Antibody Fv substitutions against a Bacillaceae DUF2624 domain-containing protein

The target is a DUF2624 domain-containing protein from Bacillaceae.

Target sequence: MNLYQQLVKQKLKTITPEELVAYSQDYGLPITVSQAKKILHLARTNDINVFDPQERKKWVRELAKITSPEIAKKANELFLKFVQKK

Starting Fv, with heavy (HC) and light (LC) chains each numbered sequentially: VH: QVQLQQSGPRLVRPSQTLSLTCAISGDSISNRRVRWSWIRQSPSRGLEWLGRTYYRSQFFDDYAVSVKSRITVNPDTSRNQFTLQLNSVTPEDTALYYCARERLGALSGSYYIDYWGQGTLVTVSS VL: QSALTQPASVSGSPGQSITISCTGTSSDVGINYKVSWYQQHPDKAPKVLLYEVSKRPSGVSSRFSGSKSGNTASLTISGLQAEDQADYHCSSYFAILPPVFGGGTKLTVL

All structures and binding effects described here are computed, and none has been measured.

1. HC Y54H, in CDR-H2, is expected to hurt binding. The starting tyrosine hydrogen-bonds to target Glu19 and rests against target Tyr23, whereas the histidine candidate cannot be placed reliably on the target. The shorter side chain may be unable to reach both partners.

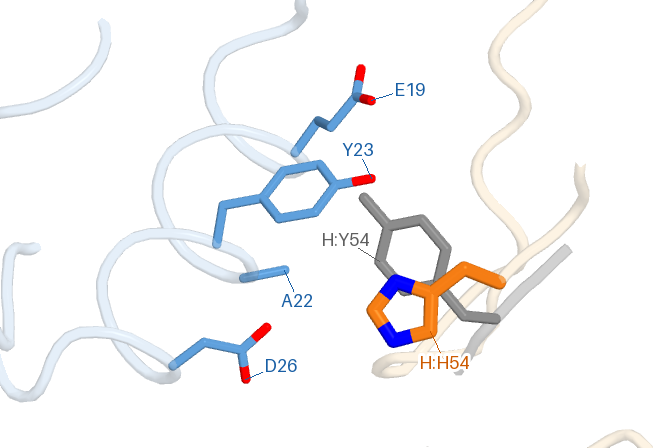
HC Y54H with target Glu19, Ala22, Tyr23 and Asp26, showing the old side chain in gray, the new one in orange and target residues in blue. In every panel, a dashed line is a polar contact in that particular model; the text goes by what most predictions agree on, which may be fewer bonds.

2. With HC F60Y, also in CDR-H2, predicted affinity decreases. The phenylalanine lies against target Glu18, Glu19 and Ala22. Tyrosine adds only a hydroxyl, but the resulting complex is too uncertain to show why that matters.

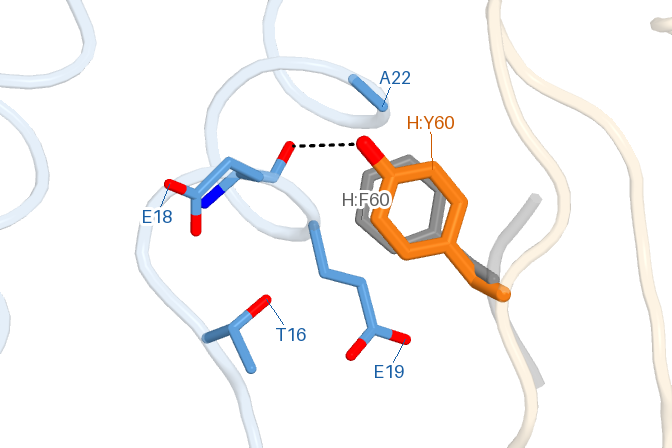
HC F60Y beside target Thr16, Glu18, Glu19 and Ala22.

3. HC S108D, in CDR-H3, leaves predicted affinity about the same. The serine only grazes target Leu78 and Phe82, and the aspartate makes no lasting contact, so little appears to be lost or gained. The starting design remains the running best.

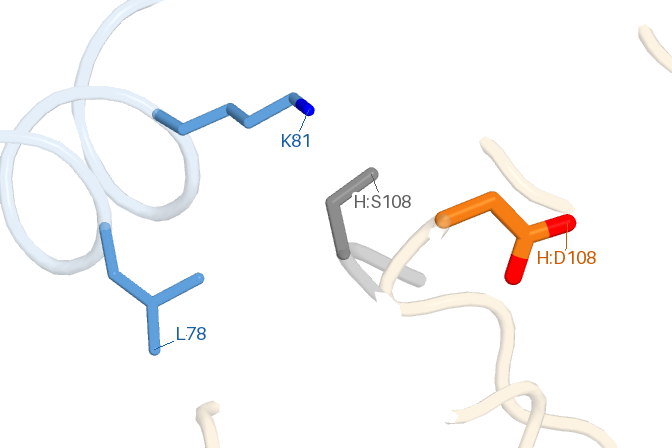
HC S108D with target Leu78 and Lys81.

4. LC V29I, in CDR-L1, is disfavored by the calculation. The valine sits against target Tyr4, and no dependable binding geometry emerges with isoleucine. The site may lack room for an extra carbon.

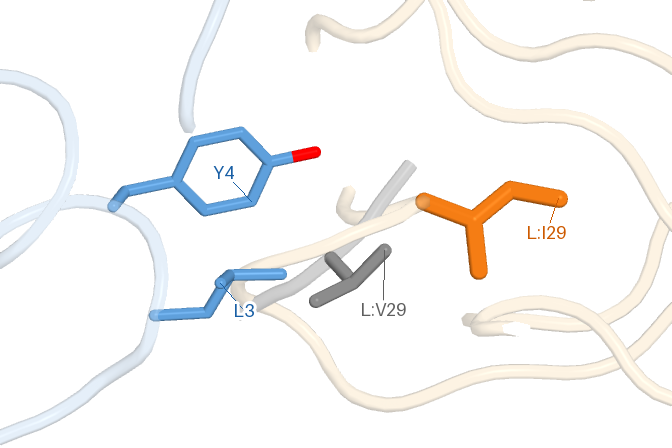
LC V29I overlaid on the earlier design's pose, with target Leu3 and Tyr4.

5. LC F94W, in CDR-L3, lowers predicted affinity. The phenylalanine nestles among target Tyr4, Phe79, Phe82 and Val83, a hydrophobic cluster well suited to a nonpolar ring. The tryptophan candidate has no reliable placement, perhaps because the indole is too large for this cluster.

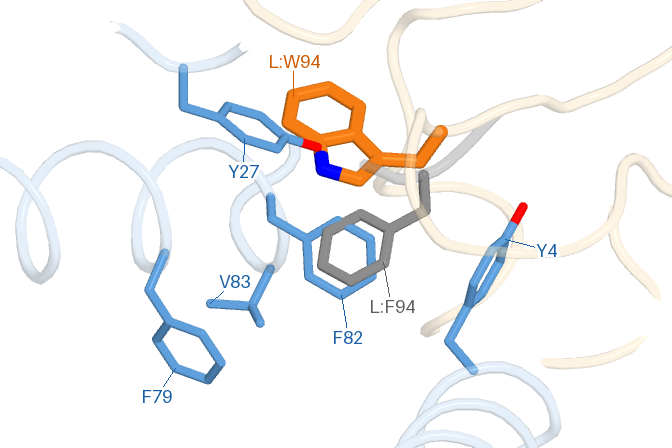
LC F94W among target Tyr4, Tyr27, Phe79, Phe82 and Val83.

6. The CDR-L1 substitution LC S27E is expected to hurt. The serine has no persistent target contact, and the complex with glutamate is poorly defined, so the contacts do not explain the result.

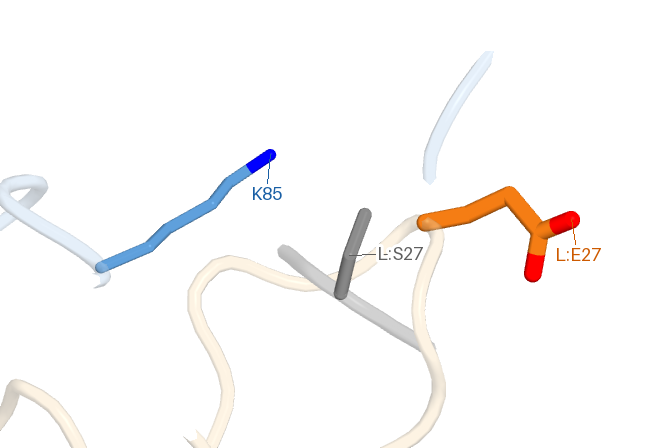
LC S27E overlaid on the earlier design's pose, with target Lys85.

7. For LC I96V, in CDR-L3, predicted affinity decreases. The isoleucine presses against target Lys11 and Tyr23, while the valine candidate's position on the target is uncertain. Removing a carbon plausibly loosens nonpolar contact with the lysine's aliphatic stem and the tyrosine ring.

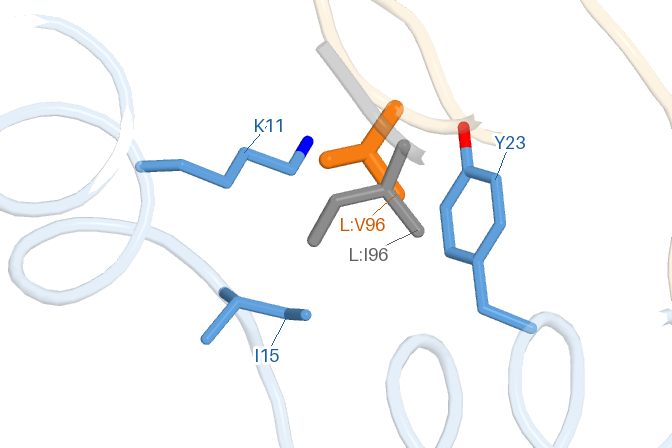
LC I96V near target Lys11, Ile15 and Tyr23.

8. LC K34D, in CDR-L1, is roughly neutral in the calculation. The lysine has no regular partner on the target, and the aspartate just brushes target Phe82. Neighboring LC Tyr33 trades contact with target Tyr4 for contact with target Lys81, changes that may cancel. The substitution is not kept.

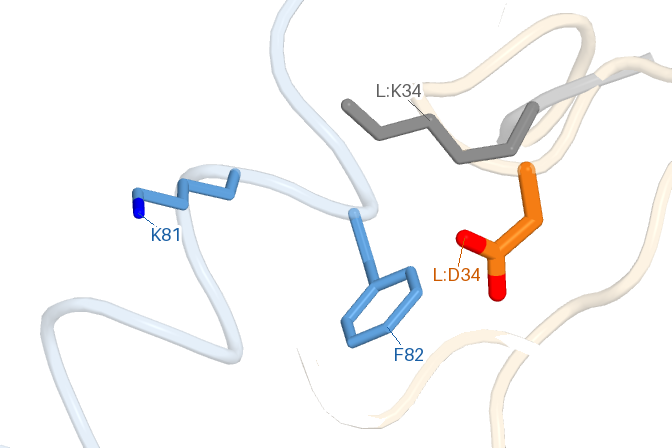
LC K34D with target Lys81 and Phe82.

9. The calculation disfavors LC I96P. In place of the isoleucine's contacts with target Lys11 and Tyr23, it finds no trustworthy arrangement. Proline may distort CDR-L3, although the similar result with valine suggests that shorter reach could be enough to account for the loss.

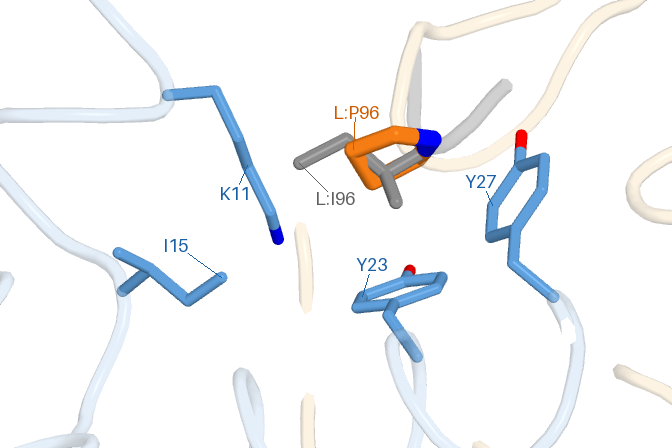
LC I96P near target Lys11, Ile15, Tyr23 and Tyr27.

10. HC R56E, in CDR-H2, is expected to hurt binding. The arginine forms a salt bridge with target Asp26 and leans on target Ala22. The glutamate candidate cannot be modelled with confidence, but the charge reversal probably turns attraction into repulsion.

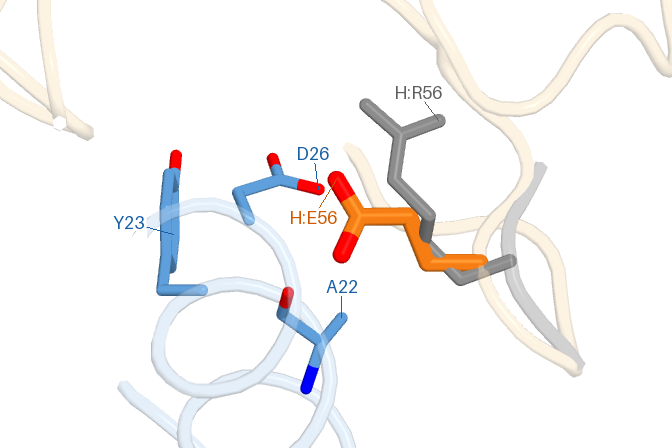
HC R56E overlaid on the earlier design's pose, with target Ala22, Tyr23 and Asp26.

11. With HC L107D, in CDR-H3, predicted affinity increases. The leucine makes no sustained contact, whereas the aspartate lightly touches target Lys81, and HC Leu104 gains contact with target Tyr27. Weak charge attraction or a resettled loop could be responsible, though no salt bridge to the lysine appears. This candidate becomes the running best.

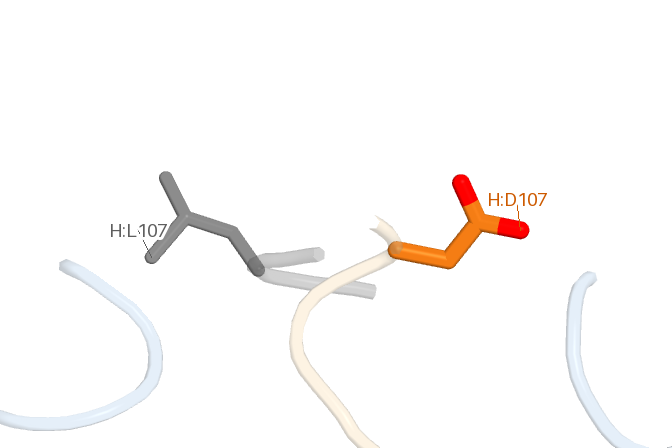
HC L107D with the old binder overlaid on the new pose and no target residue near enough to draw.

12. HC G109R, in the same loop, is strongly disfavored by the calculation. The glycine skims target Tyr27 and Phe82, and with arginine the binding geometry becomes uncertain. A long, charged side chain may not fit beside these rings, or the loop may need glycine's flexibility.

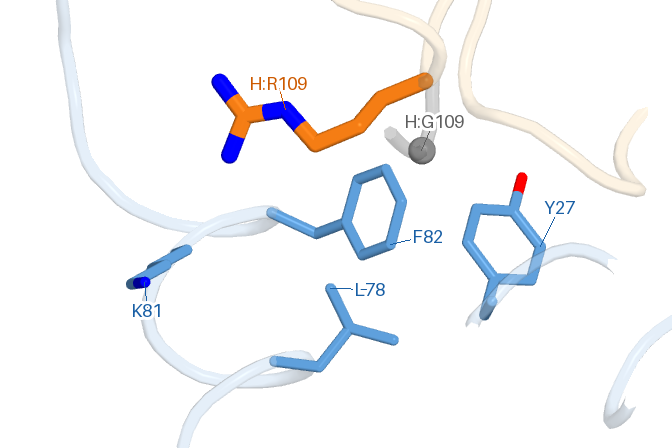
HC G109R with target Tyr27, Leu78, Lys81 and Phe82.

13. LC G30E, in CDR-L1, is expected to help greatly. The glycine has only marginal contact with target Val83, while the glutamate lies against target Gln84 and forms a backbone-to-backbone hydrogen bond with it. LC Ile31 gains a backbone hydrogen bond to target Gln84 and leaves target Asn2. LC Asn32 moves its hydrogen bond from the backbone of target Gln84 to that of target Lys81 and meets target Phe82, which LC Lys34 no longer touches. Because the new bonds involve backbone atoms, the gain may owe more to loop repositioning than to charge. The running best now carries HC L107D + LC G30E.

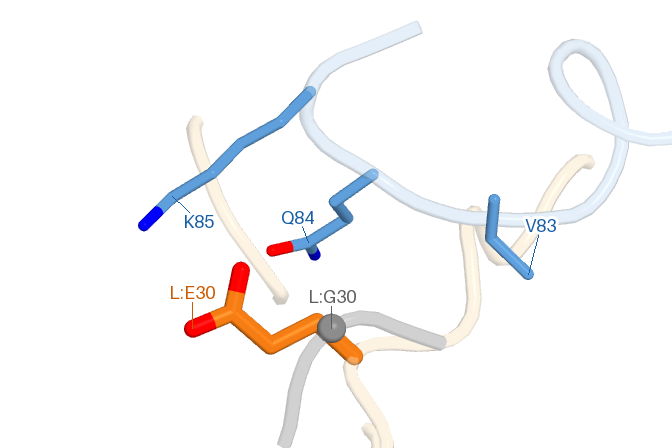
LC G30E beside target Val83, Gln84 and Lys85.

14. For HC F60N, predicted affinity decreases sharply. In the running best the phenylalanine covers target Glu18 and Glu19, but asparagine makes only glancing contact with target Glu18 and Ala22. HC Tyr54 loses its hydrogen bonds to target Glu19 and Tyr23 and its packing against that glutamate, which now lies close to the like-charged HC Asp62. A new hydrogen bond from HC Arg52 to target Tyr23 and contact between LC Val29 and target Val83 do not compensate. The phenyl ring appears to help seat CDR-H2 as a whole.

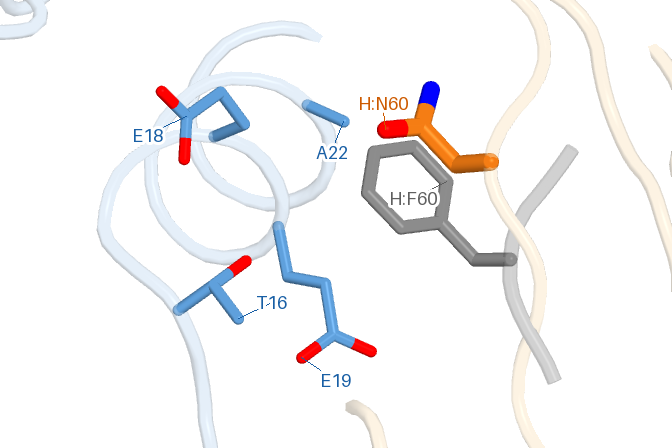
HC F60N with target Thr16, Glu18, Glu19 and Ala22.

15. LC A95L, in CDR-L3, is favored by the calculation. Alanine contacts target Phe82, and leucine keeps that contact while reaching target Leu78, probably covering more of the hydrophobic patch. HC Ser108 also settles against target Tyr27, and LC Lys34 against target Lys81 and Phe82. Backbone hydrogen bonds from HC Gly109 to target Tyr27 and from LC Ile31 to target Gln84 disappear, as does contact between LC Leu97 and target Val8. The substitution joins the running best.

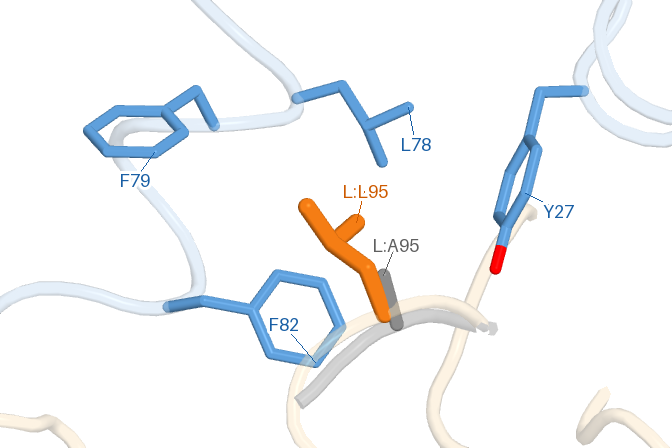
LC A95L among target Tyr27, Leu78, Phe79 and Phe82.

16. HC F60Y, now made on the updated running best, is expected to hurt substantially. Tyrosine retains the contacts with target Glu18 and Glu19, yet HC Tyr54 loses its hydrogen bond and packing with target Glu19, and HC Arg56 loses its packing against target Asp26. HC Arg35 gains a salt bridge and HC Tyr111 a hydrogen bond with that aspartate, and HC Arg52 bonds to target Tyr23, without offsetting the loss. As with asparagine, the cost may lie in disturbing HC Tyr54.

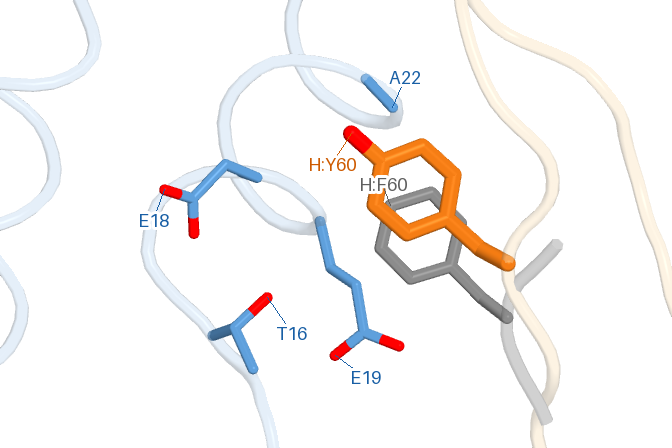
HC F60Y near target Thr16, Glu18, Glu19 and Ala22.

The best design overall is candidate 15, HC L107D + LC G30E + LC A95L. Its predicted affinity is far higher than that of the starting design, and its interface is modelled with confidence.

Final sequences: VH: QVQLQQSGPRLVRPSQTLSLTCAISGDSISNRRVRWSWIRQSPSRGLEWLGRTYYRSQFFDDYAVSVKSRITVNPDTSRNQFTLQLNSVTPEDTALYYCARERLGADSGSYYIDYWGQGTLVTVSS VL: QSALTQPASVSGSPGQSITISCTGTSSDVEINYKVSWYQQHPDKAPKVLLYEVSKRPSGVSSRFSGSKSGNTASLTISGLQAEDQADYHCSSYFLILPPVFGGGTKLTVL

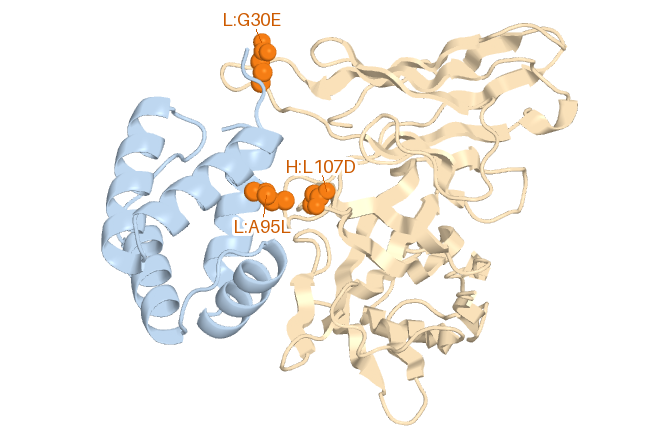
The whole final complex, with the target in pale blue, the binder in pale orange and side chains that differ from the start as orange spheres.

The predictions favor a binder that covers the target's hydrophobic surface with closely fitted CDR-L3 side chains. These are phenylalanine at LC 94 against target Tyr4, Phe51, Phe79, Phe82 and Val83, leucine at LC 95 against target Leu78 and Phe82, and isoleucine at LC 96 against target Tyr23 and Tyr27. In CDR-L1 they favor valine at LC 29 and glutamate at LC 30, with the loop hydrogen-bonded to the target backbone between Lys81 and Gln84.

Along the acidic target helix from Glu18 to Asp26, the calculation prefers a hydrogen-bonding tyrosine at HC 54, a salt-bridging arginine at HC 56 and phenylalanine at HC 60. In CDR-H3 it prefers aspartate at HC 107, near target Lys81, and glycine at HC 109.

The predictions argue against charge reversal at HC 56, arginine at HC 109, glutamate at LC 27 and shorter side chains at LC 96 or HC 60. Even conservative substitutions at established contacts, including HC Y54H, HC F60Y, LC V29I and LC F94W, are disfavored. The computed gains all arise where the original residue makes limited contact with the target or none.